Substitutions in a minibinder against an acyl-CoA thioesterase

The binder covers a largely nonpolar surface on an acyl-CoA thioesterase from Pseudomonadota, made up of an exposed strand edge, neighbouring helices and nearby loops. All structures and outcomes here are computed, with no laboratory measurement behind them.

Target sequence: MNPHVFDQAIALTATADGEYTGATSPAYANMVGPFGGITAATVLNAVMLHPALLGEPLSLTVNFCAAMADGPFTVSAQPVRTNRSTQHWVMAVTQITASGDTETVVTASAVTAARRETWS

Starting binder, 63 residues: GFFFFGLPPVQEFELPKNAKNPGERVRYEFEVLSIIAFYDPDDDDDDDGITGVQVKLRITRVN

Here is the predicted structure of the unmutated complex.
């Protein structure tokens, strides 16, 4: 796989701290649509881009709640607990339906942690 | 996973401009720990009544 294609597929534009816009990529569309692995990577990318991030990701839980349509989407990511060496995150992906309604298609959670302390 | 991982288990990310080392390429291995499908047999959609899927992943930096 071309790394540039992957970078483009997970690309997000921040609209506020922890709020991002993105779009599905034709490069990762298949017979069941643009979801699964590329969507999980995109959701993790929202955490990686967050200015409050401490440490690196250790775990990701993703709930695929509804079929994701081709096109634009919004990702939110919020650090809901910051401990000495870990952070706990909640994320969601939403899309605007053809009728103008907002639909949550993914929810997720992550844990990030420091690789090492400066000293202790 | 039946629909999650059309990707290799190791993915490479470029760190953003606001990271400690912007532009650095980090490689994360995604390990599937579990996949749980939620089912409603009275849901008349076209995919076996599956109403959602939960995937749990362990992530390890490998570079």
């Amino acid at each position: 796989m071309n790394p540039h294609v992957f970078d483009q597929a997970i690309a997000l534009t921040a609209t506020a701290d922890g709020e991002y816009t993105g779009a599905t990529s034709p490069a990762y569309a298949n017979m069941v649509g643009p979801f699964g692995g590329i969507t999980a990577a995109t959701v993790l990318n929202a955490v990686m881009l967050h200015p409050a991030l401490l440490g690196e990701p250790l775990s990701l839980t993703v709930n695929f709640c509804a079929a994701m349509a081709d096109g634009p989407f919004t990702v939110s990511a919020q650090p809901v607990r910051t401990n000495r060496s870990t952070q706990h995150w909640v994320m969601a992906v939403t899309q605007i339906t053809a009728s103008g309604d907002t639909e949550t298609v993914v929810t997720a959670s992550a844990v990030t942690a420091a690789r090492r302390e400066t000293w202790s | 996973g039946f629909f999650f991982f059309g990707l290799p288990p190791v993915q490479e990310f470029e760190l953003p401009k606001n990271a400690k080392n912007p532009g650095e390429r980090v490689r994360y291995e995604f390990e599937v720990l579990s996949i749980i499908a939620f089912y409603d047999p009275d849901d008349d959609d076209d995919d076996d009544g599956i109403t959602g899927v939960q995937v749990k992943l362990r992530i390890t930096r490998v570079n």

The binder's third strand pairs with the target's edge through backbone hydrogen bonds to Leu58, Leu60, Val62 and Phe64. Its first two strands face the helices. Each step makes substitutions in the reference, the best binder so far, and is compared with it.

Step 1. What happens on changing valine 55 to tryptophan and leucine 57 to glutamine? Both sit in the third strand, against target Phe64 and Leu60 respectively. Prediction: the variant is expected to be a weaker binder. The backbone bonds survive and Trp55 reaches target Gly36, Gly37 and Ala40, but Gln57 no longer packs against target Leu60. A polar amide may suit this greasy spot poorly, or the indole may be too bulky.

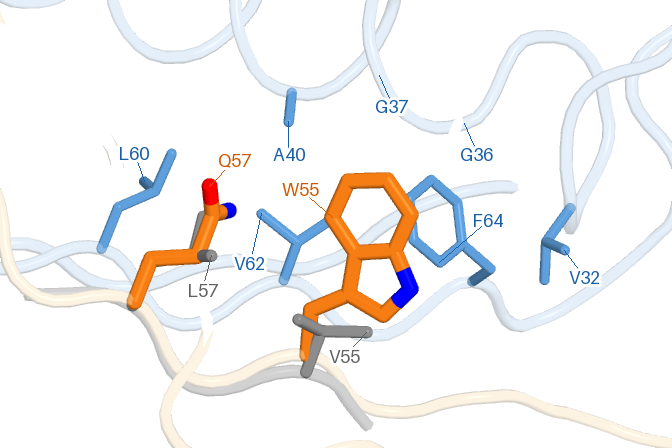
Valine 55 to tryptophan and leucine 57 to glutamine near target Ala40, Leu60 and Phe64, with old side chains gray, new ones orange and target residues blue. In every panel, a dashed line is a polar contact in that particular model; the text counts only contacts that most of the models share.

Step 2. What about leucine 7 to isoleucine, phenylalanine 13 to methionine and leucine 57 to lysine? Loop residue Leu7 touches target Tyr28 and Gly37, first-strand Phe13 covers target Phe6, Ile10 and Ala41, and Leu57 meets target Leu60. Prediction: binding is predicted to weaken greatly. Ile7 has no lasting contact, Met13 only grazes the helices, and Lys57 keeps just its backbone bond. Losing nonpolar packing in several places is the likely cost.

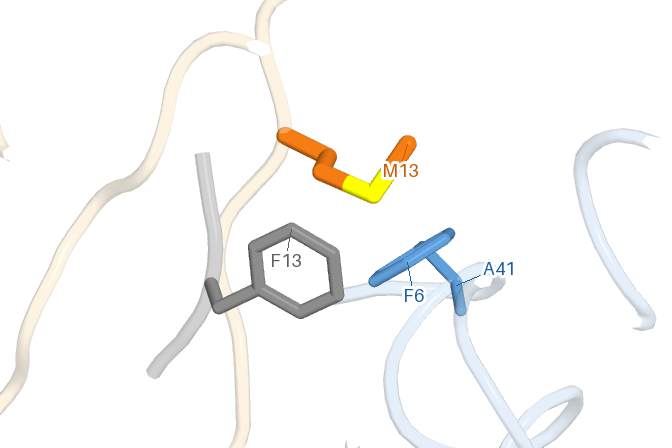
Phenylalanine 13 to methionine near target Phe6 and Ala41, with the old binder laid onto the new pose.

Step 3. How does the binder fare with phenylalanine 30 to leucine, valine 53 to isoleucine and isoleucine 59 to phenylalanine? Second-strand Phe30 touches target Leu44, Val53 meets target Phe64, and Ile59 nestles among target Leu44, Pro57, Leu58 and Ser59. Prediction: these substitutions are expected to reduce affinity. Ile53 adds target Phe35 and Phe59 adds target Leu60, but Leu30 loses its contact and binder Tyr28 leaves target Met48. The larger ring at 59 may disturb its neighbours.

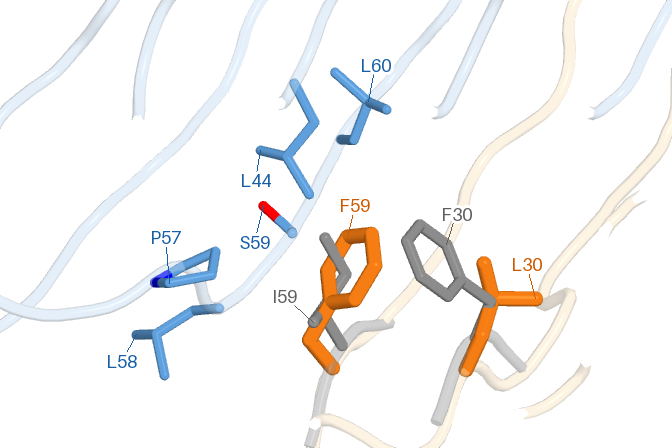
Isoleucine 59 to phenylalanine and phenylalanine 30 to leucine near target Leu44, Pro57 and Leu60.

Step 4. What follows from phenylalanine 4 to methionine and tyrosine 28 to tryptophan? Loop residue Phe4 has no regular partner, while second-strand Tyr28 lies against target Met48 and Pro57 and hydrogen-bonds to target Glu56. Prediction: affinity is expected to stay about the same. Met4 meets target Phe35 and forms a backbone bond with target Gly36. Trp28 rests on target Glu56 and Pro57 without the hydrogen bond, so an aromatic face may be enough here.

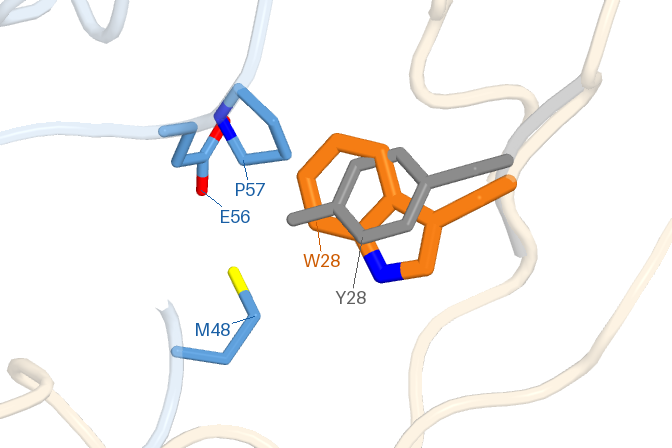
Tyrosine 28 to tryptophan near target Met48, Glu56 and Pro57.

Step 5. What do phenylalanine 4 to histidine and threonine 51 to aspartate do? Phe4 is free of lasting contacts, and third-strand Thr51 only brushes target Cys65. Prediction: the variant is predicted to bind about as tightly. His4 skims target Gly36 and Asp51 still brushes Cys65. Both positions seem peripheral enough to accept polar groups.

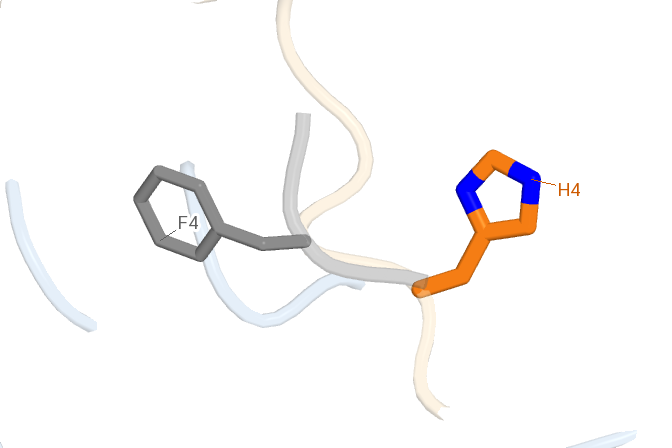
Phenylalanine 4 to histidine, with the old binder laid onto the new pose and no target residue close enough to draw.

Step 6. What comes of phenylalanine 4 to arginine and leucine 57 to phenylalanine? Phe4 has no settled partner, and Leu57 packs against target Leu60. Prediction: little change in binding is expected. Arg4 touches target Met31, and Phe57 spreads across target Ala40, Leu60 and Val62. The nonpolar patch apparently accommodates a ring without rewarding it.

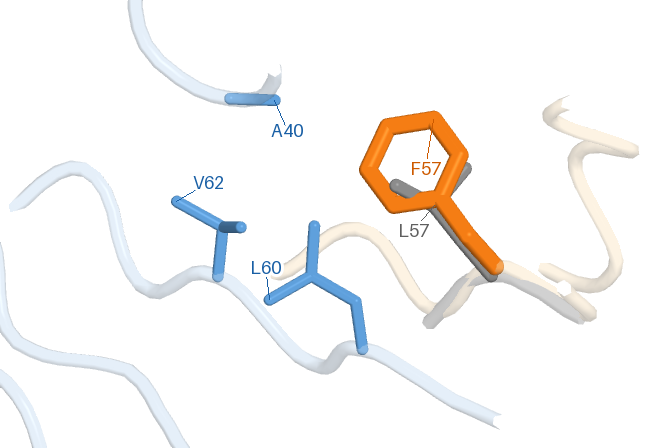
Leucine 57 to phenylalanine near target Ala40, Leu60 and Val62.

Step 7. What if phenylalanine 4 to arginine and leucine 57 to phenylalanine come with lysine 56 to arginine? Third-strand Lys56 lies against target Thr61, beside the contact of Leu57 with target Leu60; Phe4 is unengaged. Prediction: predicted affinity remains level with the reference. Arg4 finds no partner, Phe57 covers target Ala40 and Leu60, and Arg56 keeps target Thr61. Comparison with step 6 suggests that either long, basic side chain serves at 56.

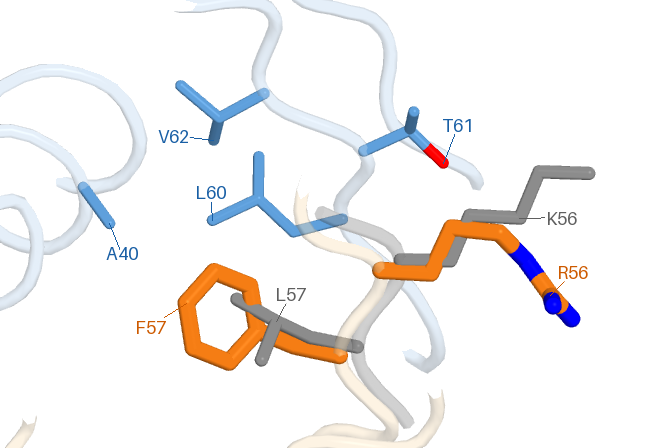
Leucine 57 to phenylalanine and lysine 56 to arginine near target Ala40, Leu60 and Thr61.

Step 8. What is the effect of leucine 57 to tyrosine and isoleucine 59 to tryptophan? Leu57 touches target Leu60, while Ile59 sits between target Leu44 and the strand edge. Prediction: the pair is expected to reduce affinity sharply. Tyr57 makes contacts like those of Phe57, but Trp59 trades target Pro57, Leu58 and Ser59 for Ala41 and Leu60, and binder Phe30 loses target Leu44. Crowding by the indole is plausible, though the tyrosine hydroxyl may also fit badly.

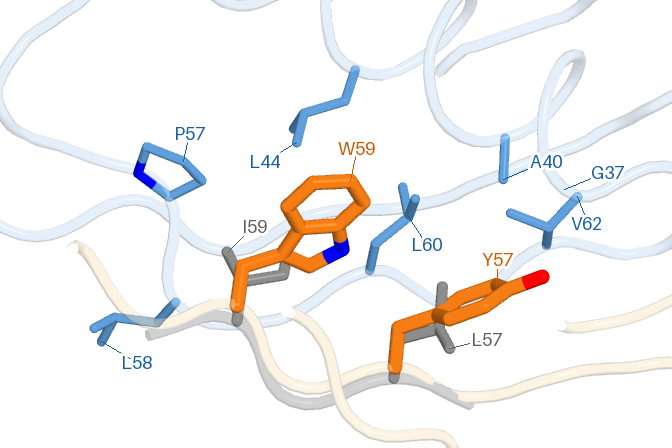
Isoleucine 59 to tryptophan and leucine 57 to tyrosine near target Ala40, Leu44, Pro57 and Leu60.

Step 9. How about phenylalanine 3 to methionine and glutamate 14 to leucine? Loop residue Phe3 touches target Phe64, and first-strand Glu14 has no regular contact. Prediction: this variant is predicted to bind more tightly and becomes the reference, carrying both substitutions forward. Neither new residue holds onto the target, although binder Phe5 gains target Phe35. The contacts leave the improvement largely unexplained.

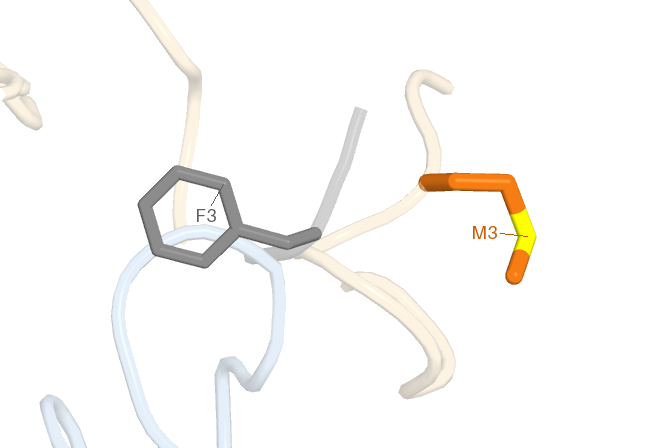
Phenylalanine 3 to methionine, with the old binder laid onto the new pose and no target residue near enough to show.

Step 10. What happens with arginine 25 to asparagine and tyrosine 28 to arginine? In the second strand, Arg25 forms a salt bridge with target Asp7, and Tyr28 lies by target Met48, Glu56 and Pro57. Prediction: a much weaker binder is expected. No reliable bound arrangement emerges, so new contacts cannot be read. Exchanging an aromatic ring for a charge beside nonpolar residues may contribute.

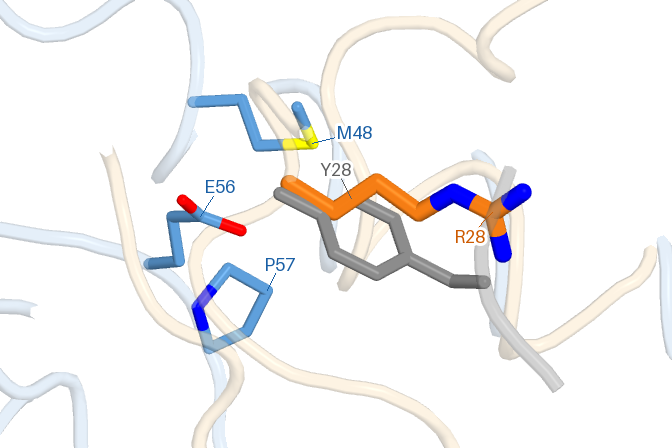
Tyrosine 28 to arginine near target Met48, Glu56 and Pro57, with the variant laid onto the earlier design's pose.

Step 11. What results from glutamine 11 to tyrosine, arginine 25 to serine and glycine 52 to glutamine? First-strand Gln11 touches target Phe6, Arg25 pairs with target Asp7, and third-strand Gly52 grazes target Phe64. Prediction: the combination is predicted to weaken binding. Tyr11 adds target Ala41 and a hydrogen bond to the target's Gly37 backbone, Gln52 remains marginal, and the salt bridge disappears. Binder Phe13 moves off target Phe6 toward Leu44 and Asn45, so the new ring may be displacing a useful one.

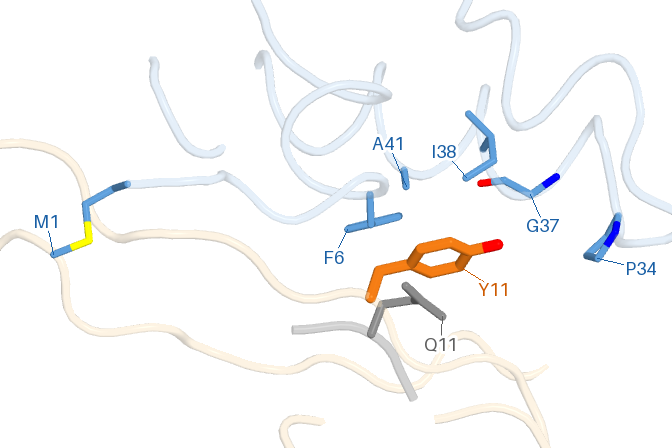
Glutamine 11 to tyrosine near target Phe6, Gly37 and Ala41.

Step 12. What do phenylalanine 13 to alanine and arginine 25 to valine bring? Phe13 covers target Phe6, Ile10, Ala41 and Met48, and Arg25 pairs with target Asp7. Prediction: the design is predicted to bind more weakly. Ala13 reaches only target Phe6, Val25 has no partner, and the binder shifts position. A methyl group probably cannot fill the space between the helices as the ring does.

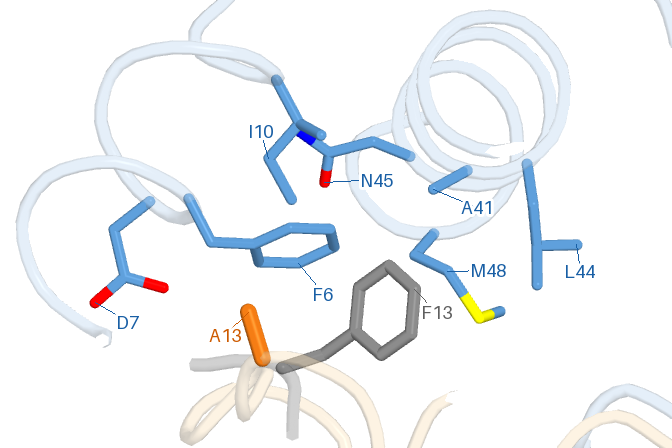
Phenylalanine 13 to alanine near target Phe6, Ile10, Ala41 and Met48.

Step 13. What about phenylalanine 4 to arginine, phenylalanine 5 to tyrosine and valine 53 to isoleucine? In this reference Phe4 touches target Ala40, its loop neighbour Phe5 meets target Phe35 and forms a backbone bond with target Gly37, and Val53 lies against target Phe64. Prediction: the set is expected to enhance affinity, and all three substitutions pass into a new reference. Tyr5 keeps Phe35 but not the backbone bond, Ile53 keeps Phe64, and Arg4 is unengaged. Binder Tyr28 loses its hydrogen bond to target Glu56. These contacts do not account for the gain, and no single substitution can be credited.

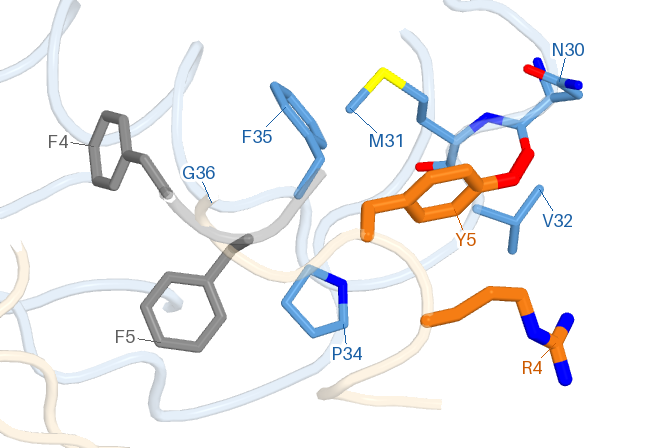
Phenylalanine 5 to tyrosine and phenylalanine 4 to arginine near target Met31, Phe35 and Gly36, with the old binder laid onto the new pose.

Step 14. How do phenylalanine 2 to tryptophan, leucine 15 to proline and lysine 56 to arginine fare? Loop residue Phe2 touches target Phe64, Cys65 and Ala66, first-strand Leu15 covers target Leu44, Asn45 and Met48, and Lys56 meets target Thr61. Prediction: weaker binding is predicted. The binder shifts, Trp2 keeps only Phe64, and Pro15 loses the helix, while Arg56 retains Thr61. Proline lacks leucine's reach and a backbone NH, so it may also distort the strand.

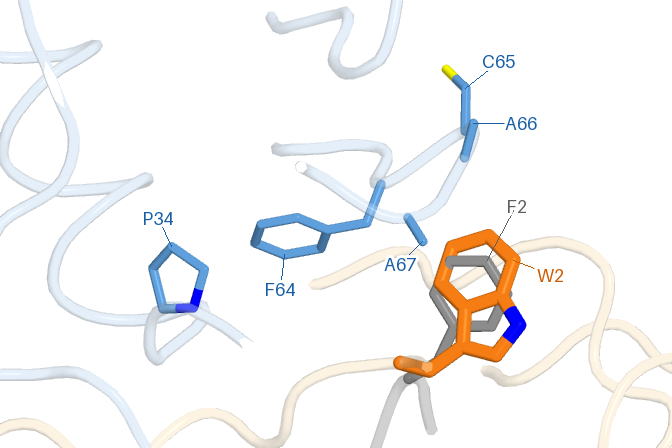
Phenylalanine 2 to tryptophan near target Phe64, Cys65 and Ala66.

Step 15. What follows from phenylalanine 2 to methionine, valine 55 to phenylalanine and isoleucine 59 to glycine? Phe2 and Val55 both touch target Phe64, and Ile59 contacts target Leu44 and Pro57 through Leu60. Prediction: the variant is expected to be a far weaker binder. Its placement on the target is uncertain. Glycine removes a branched side chain and loosens the pairing strand, a plausible cause, though the other substitutions may share in the loss.

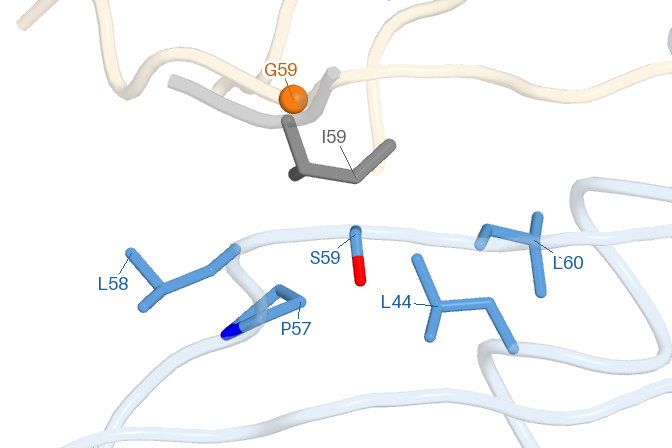
Isoleucine 59 to glycine near target Leu44, Pro57 and Leu60.

Step 16. What is the result of arginine 25 to leucine and aspartate 44 to proline? Arg25 makes the salt bridge to target Asp7, while binder Asp44 sits in a loop without lasting target contact. Prediction: affinity is predicted to hold roughly steady. Neither new residue engages the target. The salt bridge therefore seems dispensable, and its loss alone is unlikely to explain steps 10 to 12.

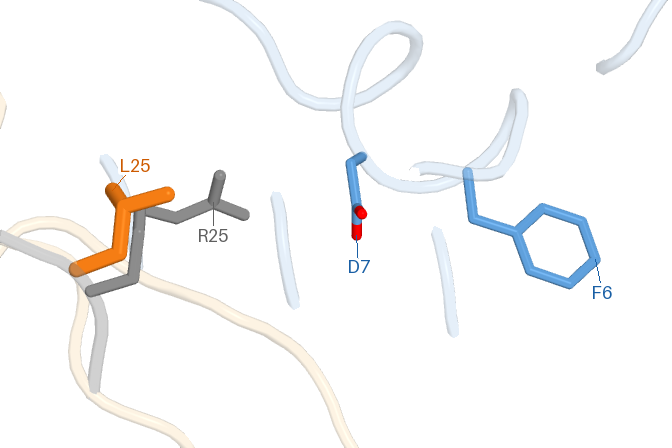
Arginine 25 to leucine near target Phe6 and Asp7.

Step 17. What happens on changing glycine 6 to asparagine and valine 62 to leucine? Both are binder loop residues without regular target contacts. Prediction: these substitutions are expected to reduce affinity. Asn6 skims target Gly36 and Gly37, and Leu62 stays unengaged. Binder Tyr28 regains its hydrogen bond, but binder Phe2 loses target Cys65 and Ala66, and binder Leu15 loses target Asn45. Glycine may permit a loop shape that asparagine disturbs.

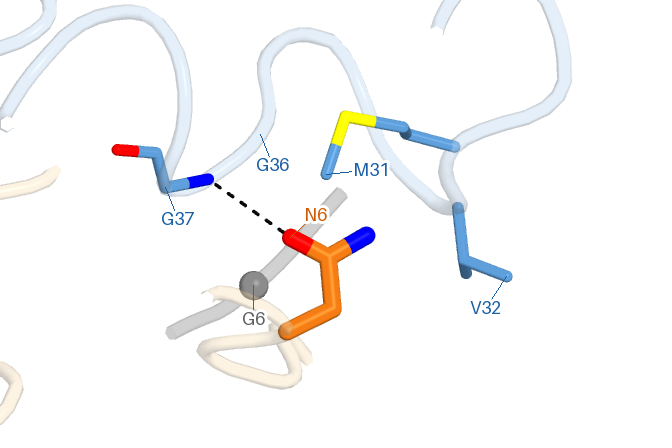
Glycine 6 to asparagine near target Gly36 and Gly37, with the old binder laid onto the new pose.

Step 18. What do methionine 3 to leucine and glycine 23 to aspartate do? Neither of these loop positions has a consistent target partner. Prediction: the variant is expected to bind about as well as the reference. Leu3 touches target Phe64, and Asp23 makes no lasting contact. Contact from position 3 appears to add little.

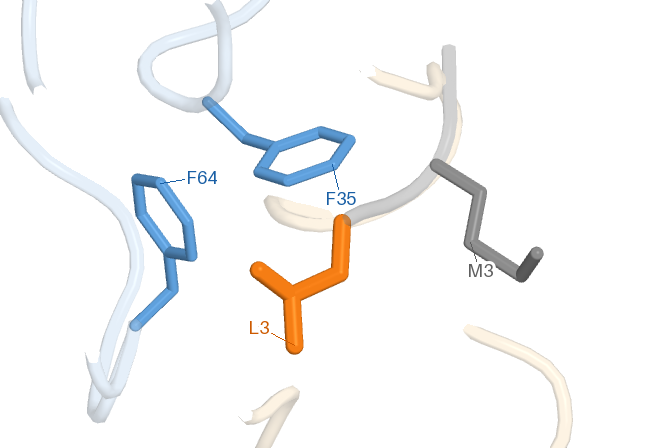
Methionine 3 to leucine near target Phe35 and Phe64, with the old binder laid onto the new pose.

Step 19. What comes of tyrosine 5 to tryptophan, asparagine 18 to valine and arginine 25 to tyrosine? Tyr5 rests on target Phe35, loop residue Asn18 brushes target Met48 and Leu53, and Arg25 pairs with target Asp7. Prediction: the combination is predicted to weaken binding substantially. Trp5 moves to target Gly36 and Phe64, Val18 grazes Met48, and Tyr25 hydrogen-bonds to Asp7. Binder Leu7 loses target Gly36, and binder Leu15 and Pro16 lose target Asn45, suggesting that bulkier side chains unsettle both the loop and the first strand.

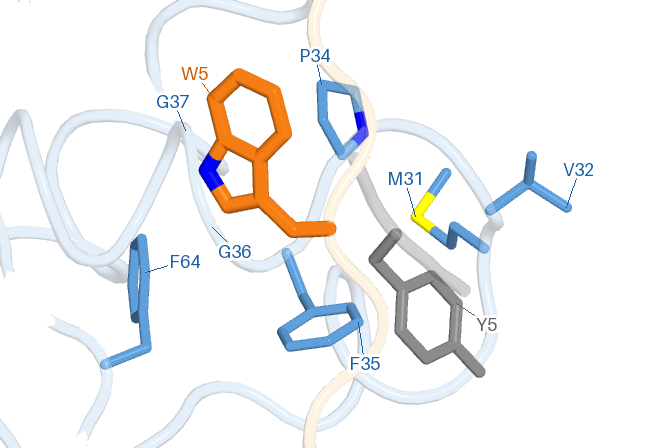
Tyrosine 5 to tryptophan near target Phe35, Gly36 and Phe64.

The best design is the reference from step 13, predicted to bind much more tightly than the start, with a confidently modelled interface. It carries Met3 and Leu14 from step 9, plus Arg4, Tyr5 and Ile53.

Final binder: GFMRYGLPPVQEFLLPKNAKNPGERVRYEFEVLSIIAFYDPDDDDDDDGITGIQVKLRITRVN

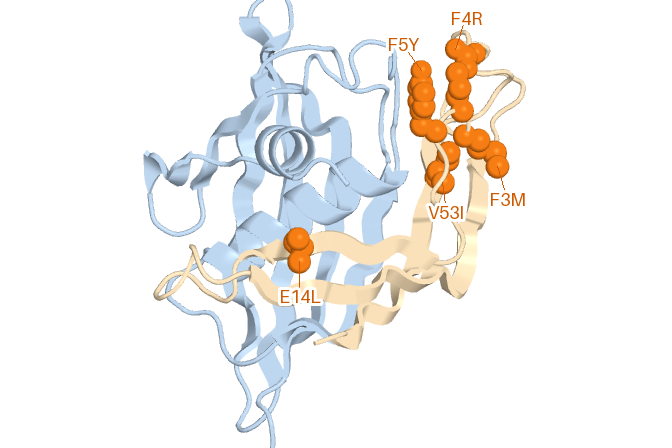
The whole final complex, with the target pale blue, the binder pale orange and side chains that differ from the start as orange spheres.

What does this target want from a binder? Since substitutions come in groups, the lessons for single positions are inferences. The predictions favor a strand paired with the target's edge through binder positions 53, 55, 57 and 59, with nonpolar side chains of moderate size: isoleucine at 53, valine at 55, leucine or phenylalanine at 57, and isoleucine at 59. Variants with aromatics at 55 or 59, glycine at 59, or polar groups at 57 are all predicted to bind more weakly.

Against the target's helices, the predictions favor keeping binder Phe13, Leu15 and Phe30, with an aromatic ring at 28 beside target Pro57. In the binder's first loop they favor Phe2 by target Phe64, Tyr5 on target Phe35, and glycine at 6, while position 4 accepts varied chemistry. The salt bridge to target Asp7 and the hydrogen bond to target Glu56 appear optional. Above all, the predictions argue against trimming the nonpolar contacts or adding bulk that pushes neighbouring side chains off the target.